Scientist: What is the target, and where does the binder sit?

Colleague: It is a Streptomyces protein containing an Activator of Hsp90 ATPase homologue 1/2-like C-terminal domain. The binder, an antibody Fv, covers a site made of helices, strands and loops. All structures and binding effects here are computed predictions, not experimental findings.

Scientist: The target sequence is MTDSLPQQPVQGALGRAADGRWSLSLDRELDHPVEEVWAAITEAGQIPRWAPFVPDRDLDAPGPVELPESPGQEQAPRGEVRTVQPPRLLVFTWDEDELRFELTPTGGGTLLRFVHTFADRPQAPGYAAGWHLCLAALTGVLAGLDLPRAVGEEARAHGWEPLHAEYTGLFGEG

The starting Fv is VH: EVQLVESGGGLVQPGGSLRLSCAASGYRSFLKNLNWVRQAPGKGLEWMGWIGRYFGSIIYADSVKGRFTFSLDTSKSTAYLQMNSLRAEDTAVYYCARFSSREDDHYWGQGTLVTVSS VL: DIQMTQSPSSLSASVGDRVTITCKASQNVEDFLAWYQQKPGKAPKALIYSASNRESGVPYRFSGSGSGTDFTLTISSLQPEDFATYYCQQLYSPPLTFGQGTKVEIK

The two are predicted to dock like this:
Amino acid sequence: MTDSLPQQPVQGALGRAADGRWSLSLDRELDHPVEEVWAAITEAGQIPRWAPFVPDRDLDAPGPVELPESPGQEQAPRGEVRTVQPPRLLVFTWDEDELRFELTPTGGGTLLRFVHTFADRPQAPGYAAGWHLCLAALTGVLAGLDLPRAVGEEARAHGWEPLHAEYTGLFGEG
Amino acid sequence: EVQLVESGGGLVQPGGSLRLSCAASGYRSFLKNLNWVRQAPGKGLEWMGWIGRYFGSIIYADSVKGRFTFSLDTSKSTAYLQMNSLRAEDTAVYYCARFSSREDDHYWGQGTLVTVSS
Amino acid sequence: DIQMTQSPSSLSASVGDRVTITCKASQNVEDFLAWYQQKPGKAPKALIYSASNRESGVPYRFSGSGSGTDFTLTISSLQPEDFATYYCQQLYSPPLTFGQGTKVEIK
Repeated sequence: MTDSLPQQPVQGALGRAADGRWSLSLDRELDHPVEEVWAAITEAGQIPRWAPFVPDRDLDAPGPVELPESPGQEQAPRGEVRTVQPPRLLVFTWDEDELRFELTPTGGGTLLRFVHTFADRPQAPGYAAGWHLCLAALTGVLAGLDLPRAVGEEARAHGWEPLHAEYTGLFGEG
Repeated sequence: EVQLVESGGGLVQPGGSLRLSCAASGYRSFLKNLNWVRQAPGKGLEWMGWIGRYFGSIIYADSVKGRFTFSLDTSKSTAYLQMNSLRAEDTAVYYCARFSSREDDHYWGQGTLVTVSS
Repeated sequence: DIQMTQSPSSLSASVGDRVTITCKASQNVEDFLAWYQQKPGKAPKALIYSASNRESGVPYRFSGSGSGTDFTLTISSLQPEDFATYYCQQLYSPPLTFGQGTKVEIK
């Protein structure tokens, strides 16, 4: 049995974006300098260790990017890096969805605010469960842990289904 | 143009197994999620669950949980429905479908008939 | 689970008639409701999304209304090609349940 990812509280919010889409936000306090967190979320060599895609380049400049789930995937998701304001703000698209990472220094640490904007409300608890696991993996990457990737099929082994149920309750006033 | 094509239906005896395929084409990337829906002869539509492209997210309807398994092969743009321990009441046309709150993002396959009888 | 109850289960109507089909949800589903048309031997076809928005290419005689728990599909002047079975579906929370269907038959 492999070790579990670092545990994270079930916390998040579901709201409406200005264009009528849904916004899922997850906040994380990270015990690492903003520059380290910035590198982890922008470098193509680090992103696959925690995120559900393998970018074809660093996310350090505006413009197109391929976001395959694994190297060599045909018809991979595409994105567009919209905003890069090191070390504080990264915004890029993931097919028709938008992903936003806001970093705020907190005296030797970092507050990460993650926002995923998407169209279909029934997906919200699943996205929350998935990003919960990804952000837990990010914490492990920053701490230098060598954890198994908790995305795709592996997410279920790391507790995706119970998390889905908890986020369903959280978003449905349940 | 986006197309969903089911295959693999046929005649099977009670207690048997059958694997259905849903091939997706015409989409720039594989669909974010894929739903399975069945319709028994002369009956209405029954949602069976979905499988999400991202995070391995899978939700089963209670009626099929434990006996049916969804999977994806994104390299082939194909979803699979593995049906085990089949019963006569599983006789139905099986559809794969994409549902969305957005225009132009609703797609249904043509359906494939599964008949379970001795 | 959210139950979706359609009324009536069937109806007979003539070309030119105004037809009204209702769908009631057991819980608030906001406007996350779709309507489908299904002809014999064919897959369902989407008509309405988000309770009241017509899909591209759907004739203007089809309209949807309602929110929360009570929804209506209206066909303002029935045409020969509209004789079919109609289903509602909630898209608020899994299981993404369908109504039992309403068969519209020629009188």

How do we name residues?

Colleague: HC and LC mark the binder's heavy and light chains, each numbered sequentially. Residues without a prefix belong to the target. Each round is compared with the reference, the best design so far.

Scientist: What does HC F55E + HC S57D + LC L96F do?

Colleague: Predicted binding is much weaker, so the starting design remains the reference. In CDR-H2, HC F55 lies against P52, Y127, G130, W131 and C134. Glutamate abandons that largely nonpolar pocket and ends up near the like-charged E153 as the binder moves. HC D57 trades W160 contact for a hydrogen bond to H164, while LC F96 still meets P122. Emptying the pocket is probably the main cost.

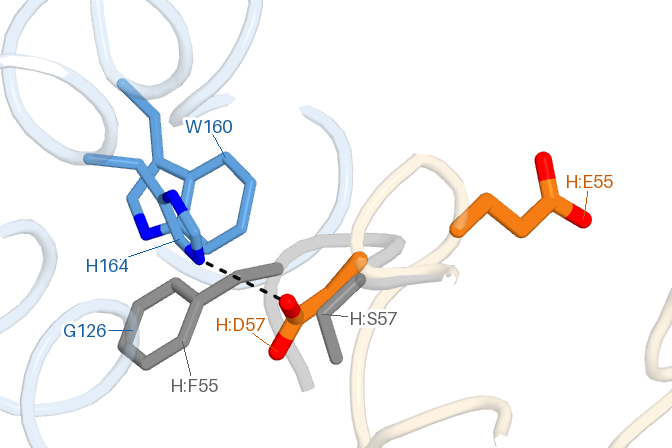
HC F55E and HC S57D near G126, W160 and H164, with the old binder overlaid on the new pose, old side chains gray, new ones orange and target residues blue. Each close-up shows one of several predicted models, with close polar atoms joined by dashes; the text counts only contacts that most of the models share.

Scientist: And HC K32R + LC Y92W?

Colleague: This pair strengthens predicted binding and becomes the reference. In CDR-H1, HC R32 forms a salt bridge with E69, where lysine paired with E96 and D97. In CDR-L3, LC W92 keeps the R121 contact, adds a backbone hydrogen bond to it and reaches W22. The larger ring plausibly covers more surface, though either substitution could explain the gain.

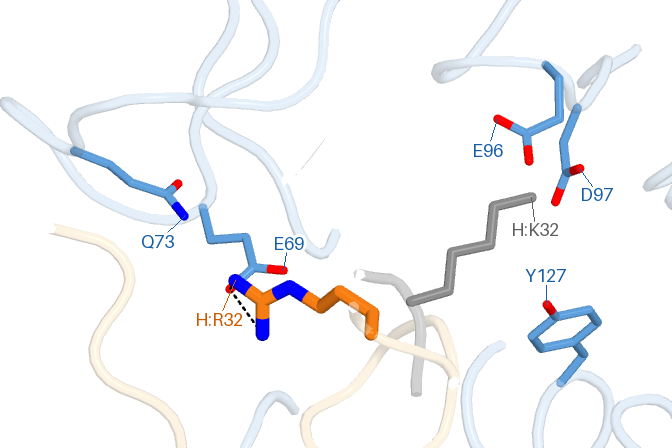
HC K32R with E69, Q73, E96, D97 and Y127.

Scientist: How about HC F55V + HC R102I?

Colleague: Binding is predicted to weaken, and neither is kept. Valine stays in the pocket but loses C134 and a backbone hydrogen bond to G152. The binder shifts, and HC R53 gives up its salt bridges to D95 and E96. In CDR-H3, HC I102 gains contact with R21 and A119. Valine may be too small for this pocket.

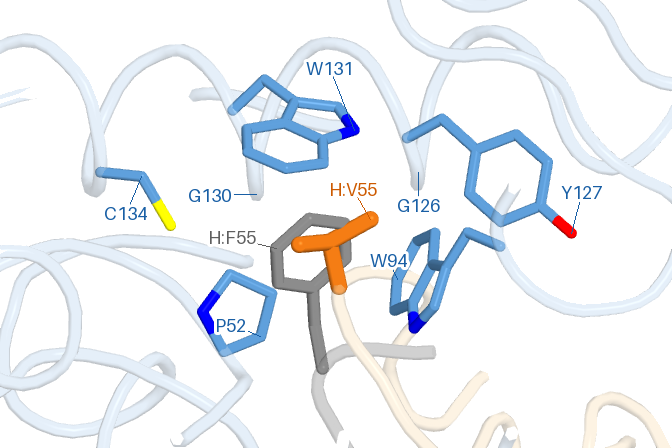
HC F55V amid P52, W94, Y127, G130, W131 and C134.

Scientist: What comes of LC F32W + LC S93V?

Colleague: Predicted binding is about the same, so the reference stands. In CDR-L1, tryptophan extends beyond W22 to D120, R121 and P122, but LC L96 loses P122. LC position 93 stays peripheral. The gains and losses may cancel.

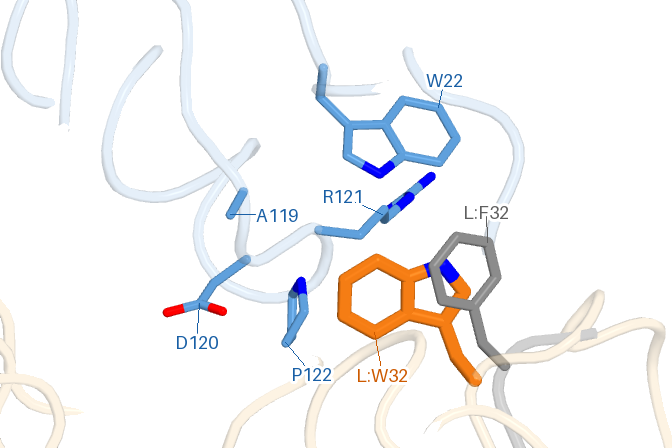
LC F32W beside W22, D120, R121 and P122.

Scientist: And HC R28Q + LC L96F?

Colleague: The reference stays, with no real change in predicted binding. HC R28 has no stable contact in the reference, and glutamine only grazes Q75. Phenylalanine rests on P122 as leucine does, so little seems to be gained.

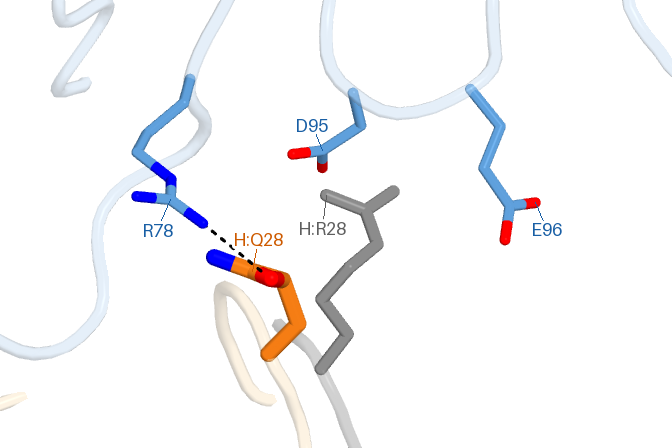
HC R28Q near R78, D95 and E96.

Scientist: What about HC W50N + LC L91Y?

Colleague: Weaker binding is predicted, and both are dropped. The HC W50 ring lies across P122 and Q123, whereas asparagine offers just a hydrogen bond to Q123. LC position 91 merely skims P122 either way. A small polar group probably cannot replace that broad surface.

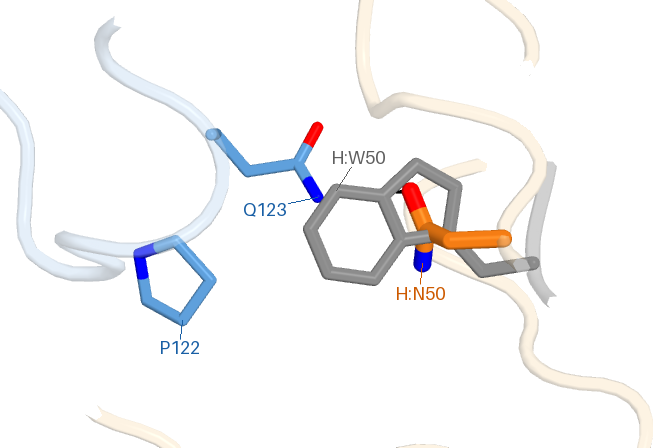
HC W50N with P122 and Q123.

Scientist: How does LC E30P + LC W92E fare?

Colleague: It weakens predicted binding and is set aside. Proline removes the salt bridge from LC E30 to R16. LC E92 makes one with R121, but sacrifices tryptophan's packing against W22 and R121 and its backbone hydrogen bond. The new charge pair apparently does not cover these losses.

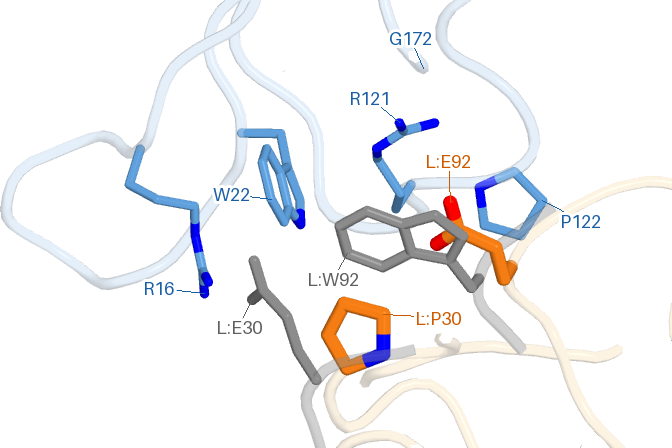
LC W92E and LC E30P near R16, W22, R121 and P122.

Scientist: And HC I59L + LC L96R?

Colleague: Predicted binding comes out weaker, leaving the reference in place. HC L59 preserves contact with W160 and H164. LC R96 retains P122 and adds a salt bridge to D120, yet LC W92 loses its hydrogen bond to R121 and LC P94 leaves P122. Arginine's bulk may unsettle CDR-L3.

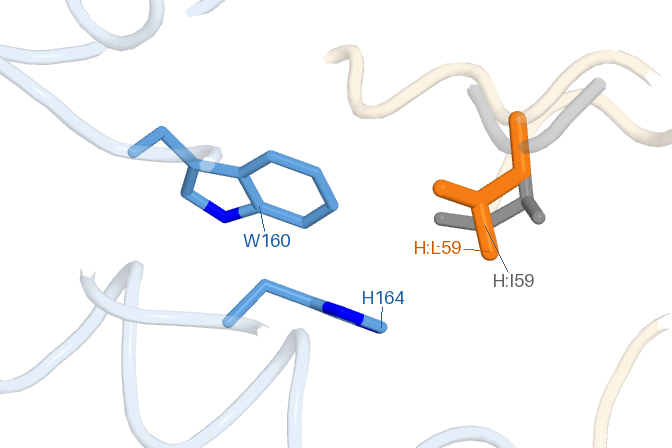
HC I59L against W160 and H164.

Scientist: What happens with HC S57M + HC S100T + HC R102Y?

Colleague: Predicted binding is stronger, and all three enter the reference. Methionine lies against W160 as serine did, and HC position 100 still only brushes D120. HC Y102 settles onto A119 and D120, where arginine hardly reached A119. HC F55 also gains W94. Fuller packing may be responsible, but no single substitution can be credited.

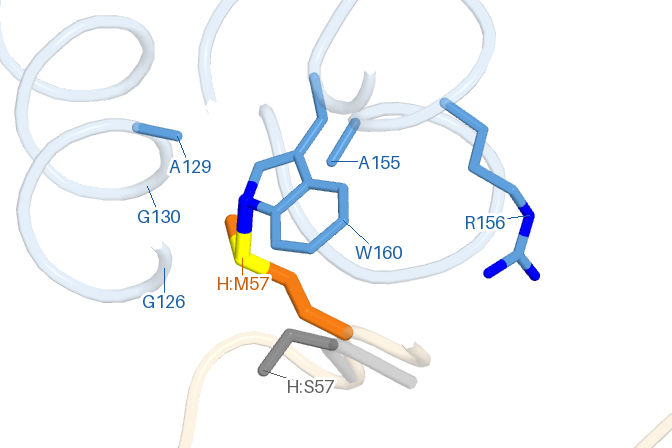
HC S57M near G126, G130, R156 and W160.

Scientist: What does HC Y54S + HC F55T give?

Colleague: Far weaker predicted binding, so neither carries forward. HC Y54 contacts W94, D97, H116 and Y127, hydrogen bonding to D97 and the W94 backbone. Serine loses all that, threonine leaves the neighboring pocket, and the binder repositions. Shrinking both rings likely removes its main anchor.

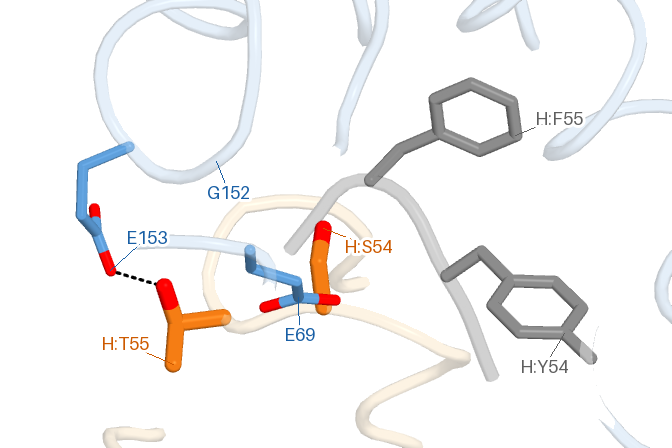
HC F55T and HC Y54S near E69, G152 and E153, with the old binder overlaid on the new pose.

Scientist: And HC F55Y + HC I59Q?

Colleague: Predicted binding weakens sharply, and the reference holds. Tyrosine sits outside the pocket, just grazing G152, with the binder displaced. Glutamine loses W160 and scarcely reaches H164. The pocket may have no room for a hydroxyl, though the lost packing at HC position 59 could also matter.

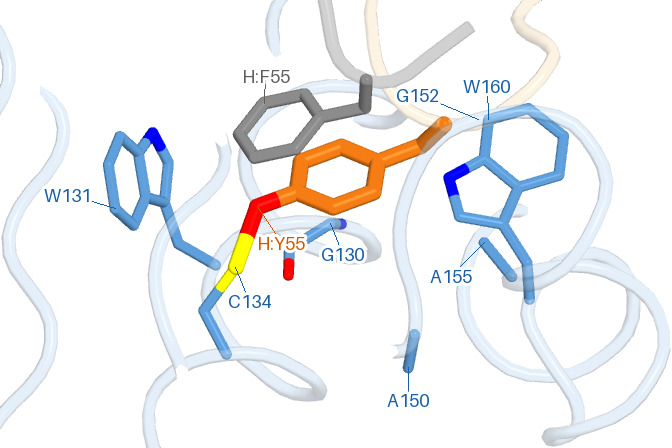
HC F55Y with G130, W131, C134, G152 and W160.

Scientist: How about HC R28K + HC Y54T + HC S101T?

Colleague: These are discarded, because predicted binding is weaker. Lysine lacks the hydrogen bonds that HC R28 now makes to the Q75 and A76 backbone. As the binder shifts, HC T54 meets P52 and E69 instead of W94, D97 and Y127. HC T101 loses serine's hydrogen bonds to D120 and R121. Any of these losses could contribute.

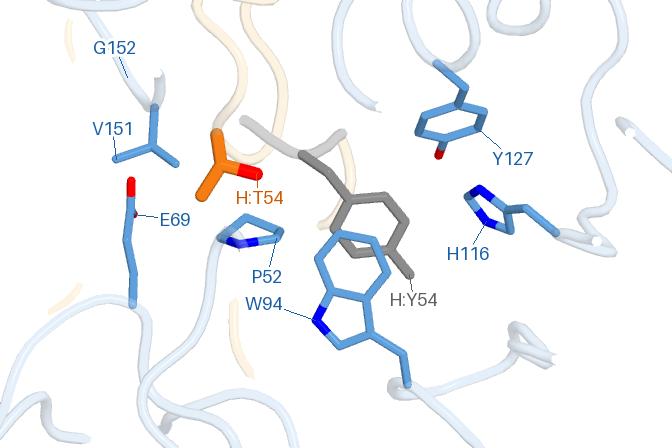
HC Y54T among P52, E69, W94, H116 and Y127.

Scientist: What about HC Y54K + LC F32E?

Colleague: The prediction is stronger binding, making this the new reference. Lysine keeps contact with W94, D97 and Y127 and forms a salt bridge with D97, which suggests that reach matters more here than a ring. LC E32 gives up R121 but stays against W22, hydrogen bonds to it and pairs with R16. Both bring complementary charge, and their effects cannot be separated.

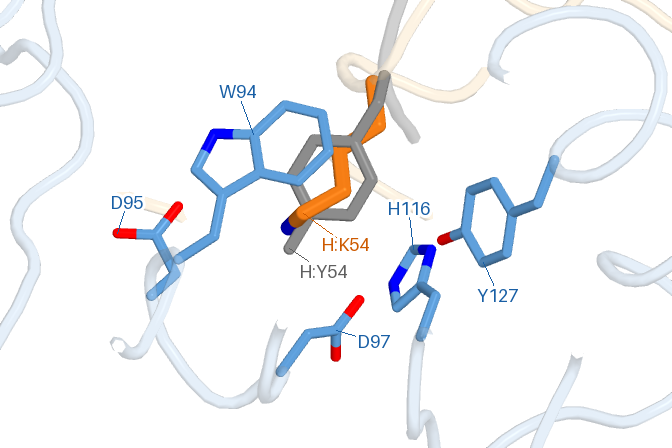
HC Y54K with W94, D95, D97, H116 and Y127.

Scientist: And HC S29D + HC G56Y + LC L96D?

Colleague: Predicted binding is essentially unchanged, and none is adopted. HC D29 keeps D95 contact but puts negative charge beside D95 and E96. HC Y56 reaches E153, where glycine only grazed R156. LC D96 still meets P122, while HC W50 loses it. The contacts do not clearly explain why this breaks even.

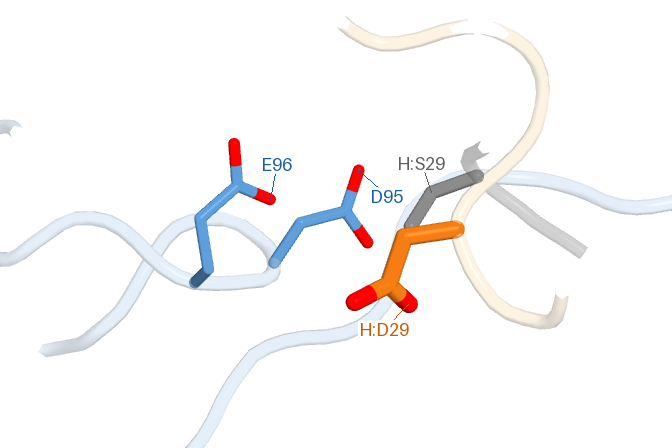
HC S29D next to D95 and E96.

Scientist: Which design is best overall?

Colleague: The one carrying HC K32R + HC Y54K + HC S57M + HC S100T + HC R102Y + LC F32E + LC Y92W. It has a confidently modelled interface and much stronger predicted binding than the start.

Its sequence is VH: EVQLVESGGGLVQPGGSLRLSCAASGYRSFLRNLNWVRQAPGKGLEWMGWIGRKFGMIIYADSVKGRFTFSLDTSKSTAYLQMNSLRAEDTAVYYCARFTSYEDDHYWGQGTLVTVSS VL: DIQMTQSPSSLSASVGDRVTITCKASQNVEDELAWYQQKPGKAPKALIYSASNRESGVPYRFSGSGSGTDFTLTISSLQPEDFATYYCQQLWSPPLTFGQGTKVEIK

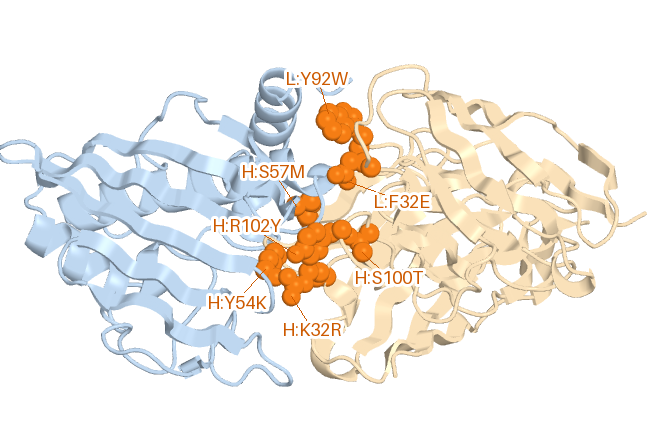
The whole final complex, with the target pale blue, the binder pale orange and side chains differing from the start as orange spheres.

Scientist: So what does this target want from a binder?

Colleague: The predictions favor HC F55 in the pocket around Y127 and W131, with a long side chain such as HC K54 reaching D97. They favor positive HC R32 and HC R53 facing acidic E69, D95 and E96, and negative LC E30 and LC E32 facing R16. The favored packing comes from HC W50 on P122 and Q123, HC M57 and HC I59 on W160, HC Y102 on A119, and LC W92 on W22 and R121.

They argue against replacing HC F55, even with tyrosine, against short side chains at HC position 54, and against trading either tryptophan for a smaller polar residue. Every round combines substitutions, so these individual preferences remain inferences.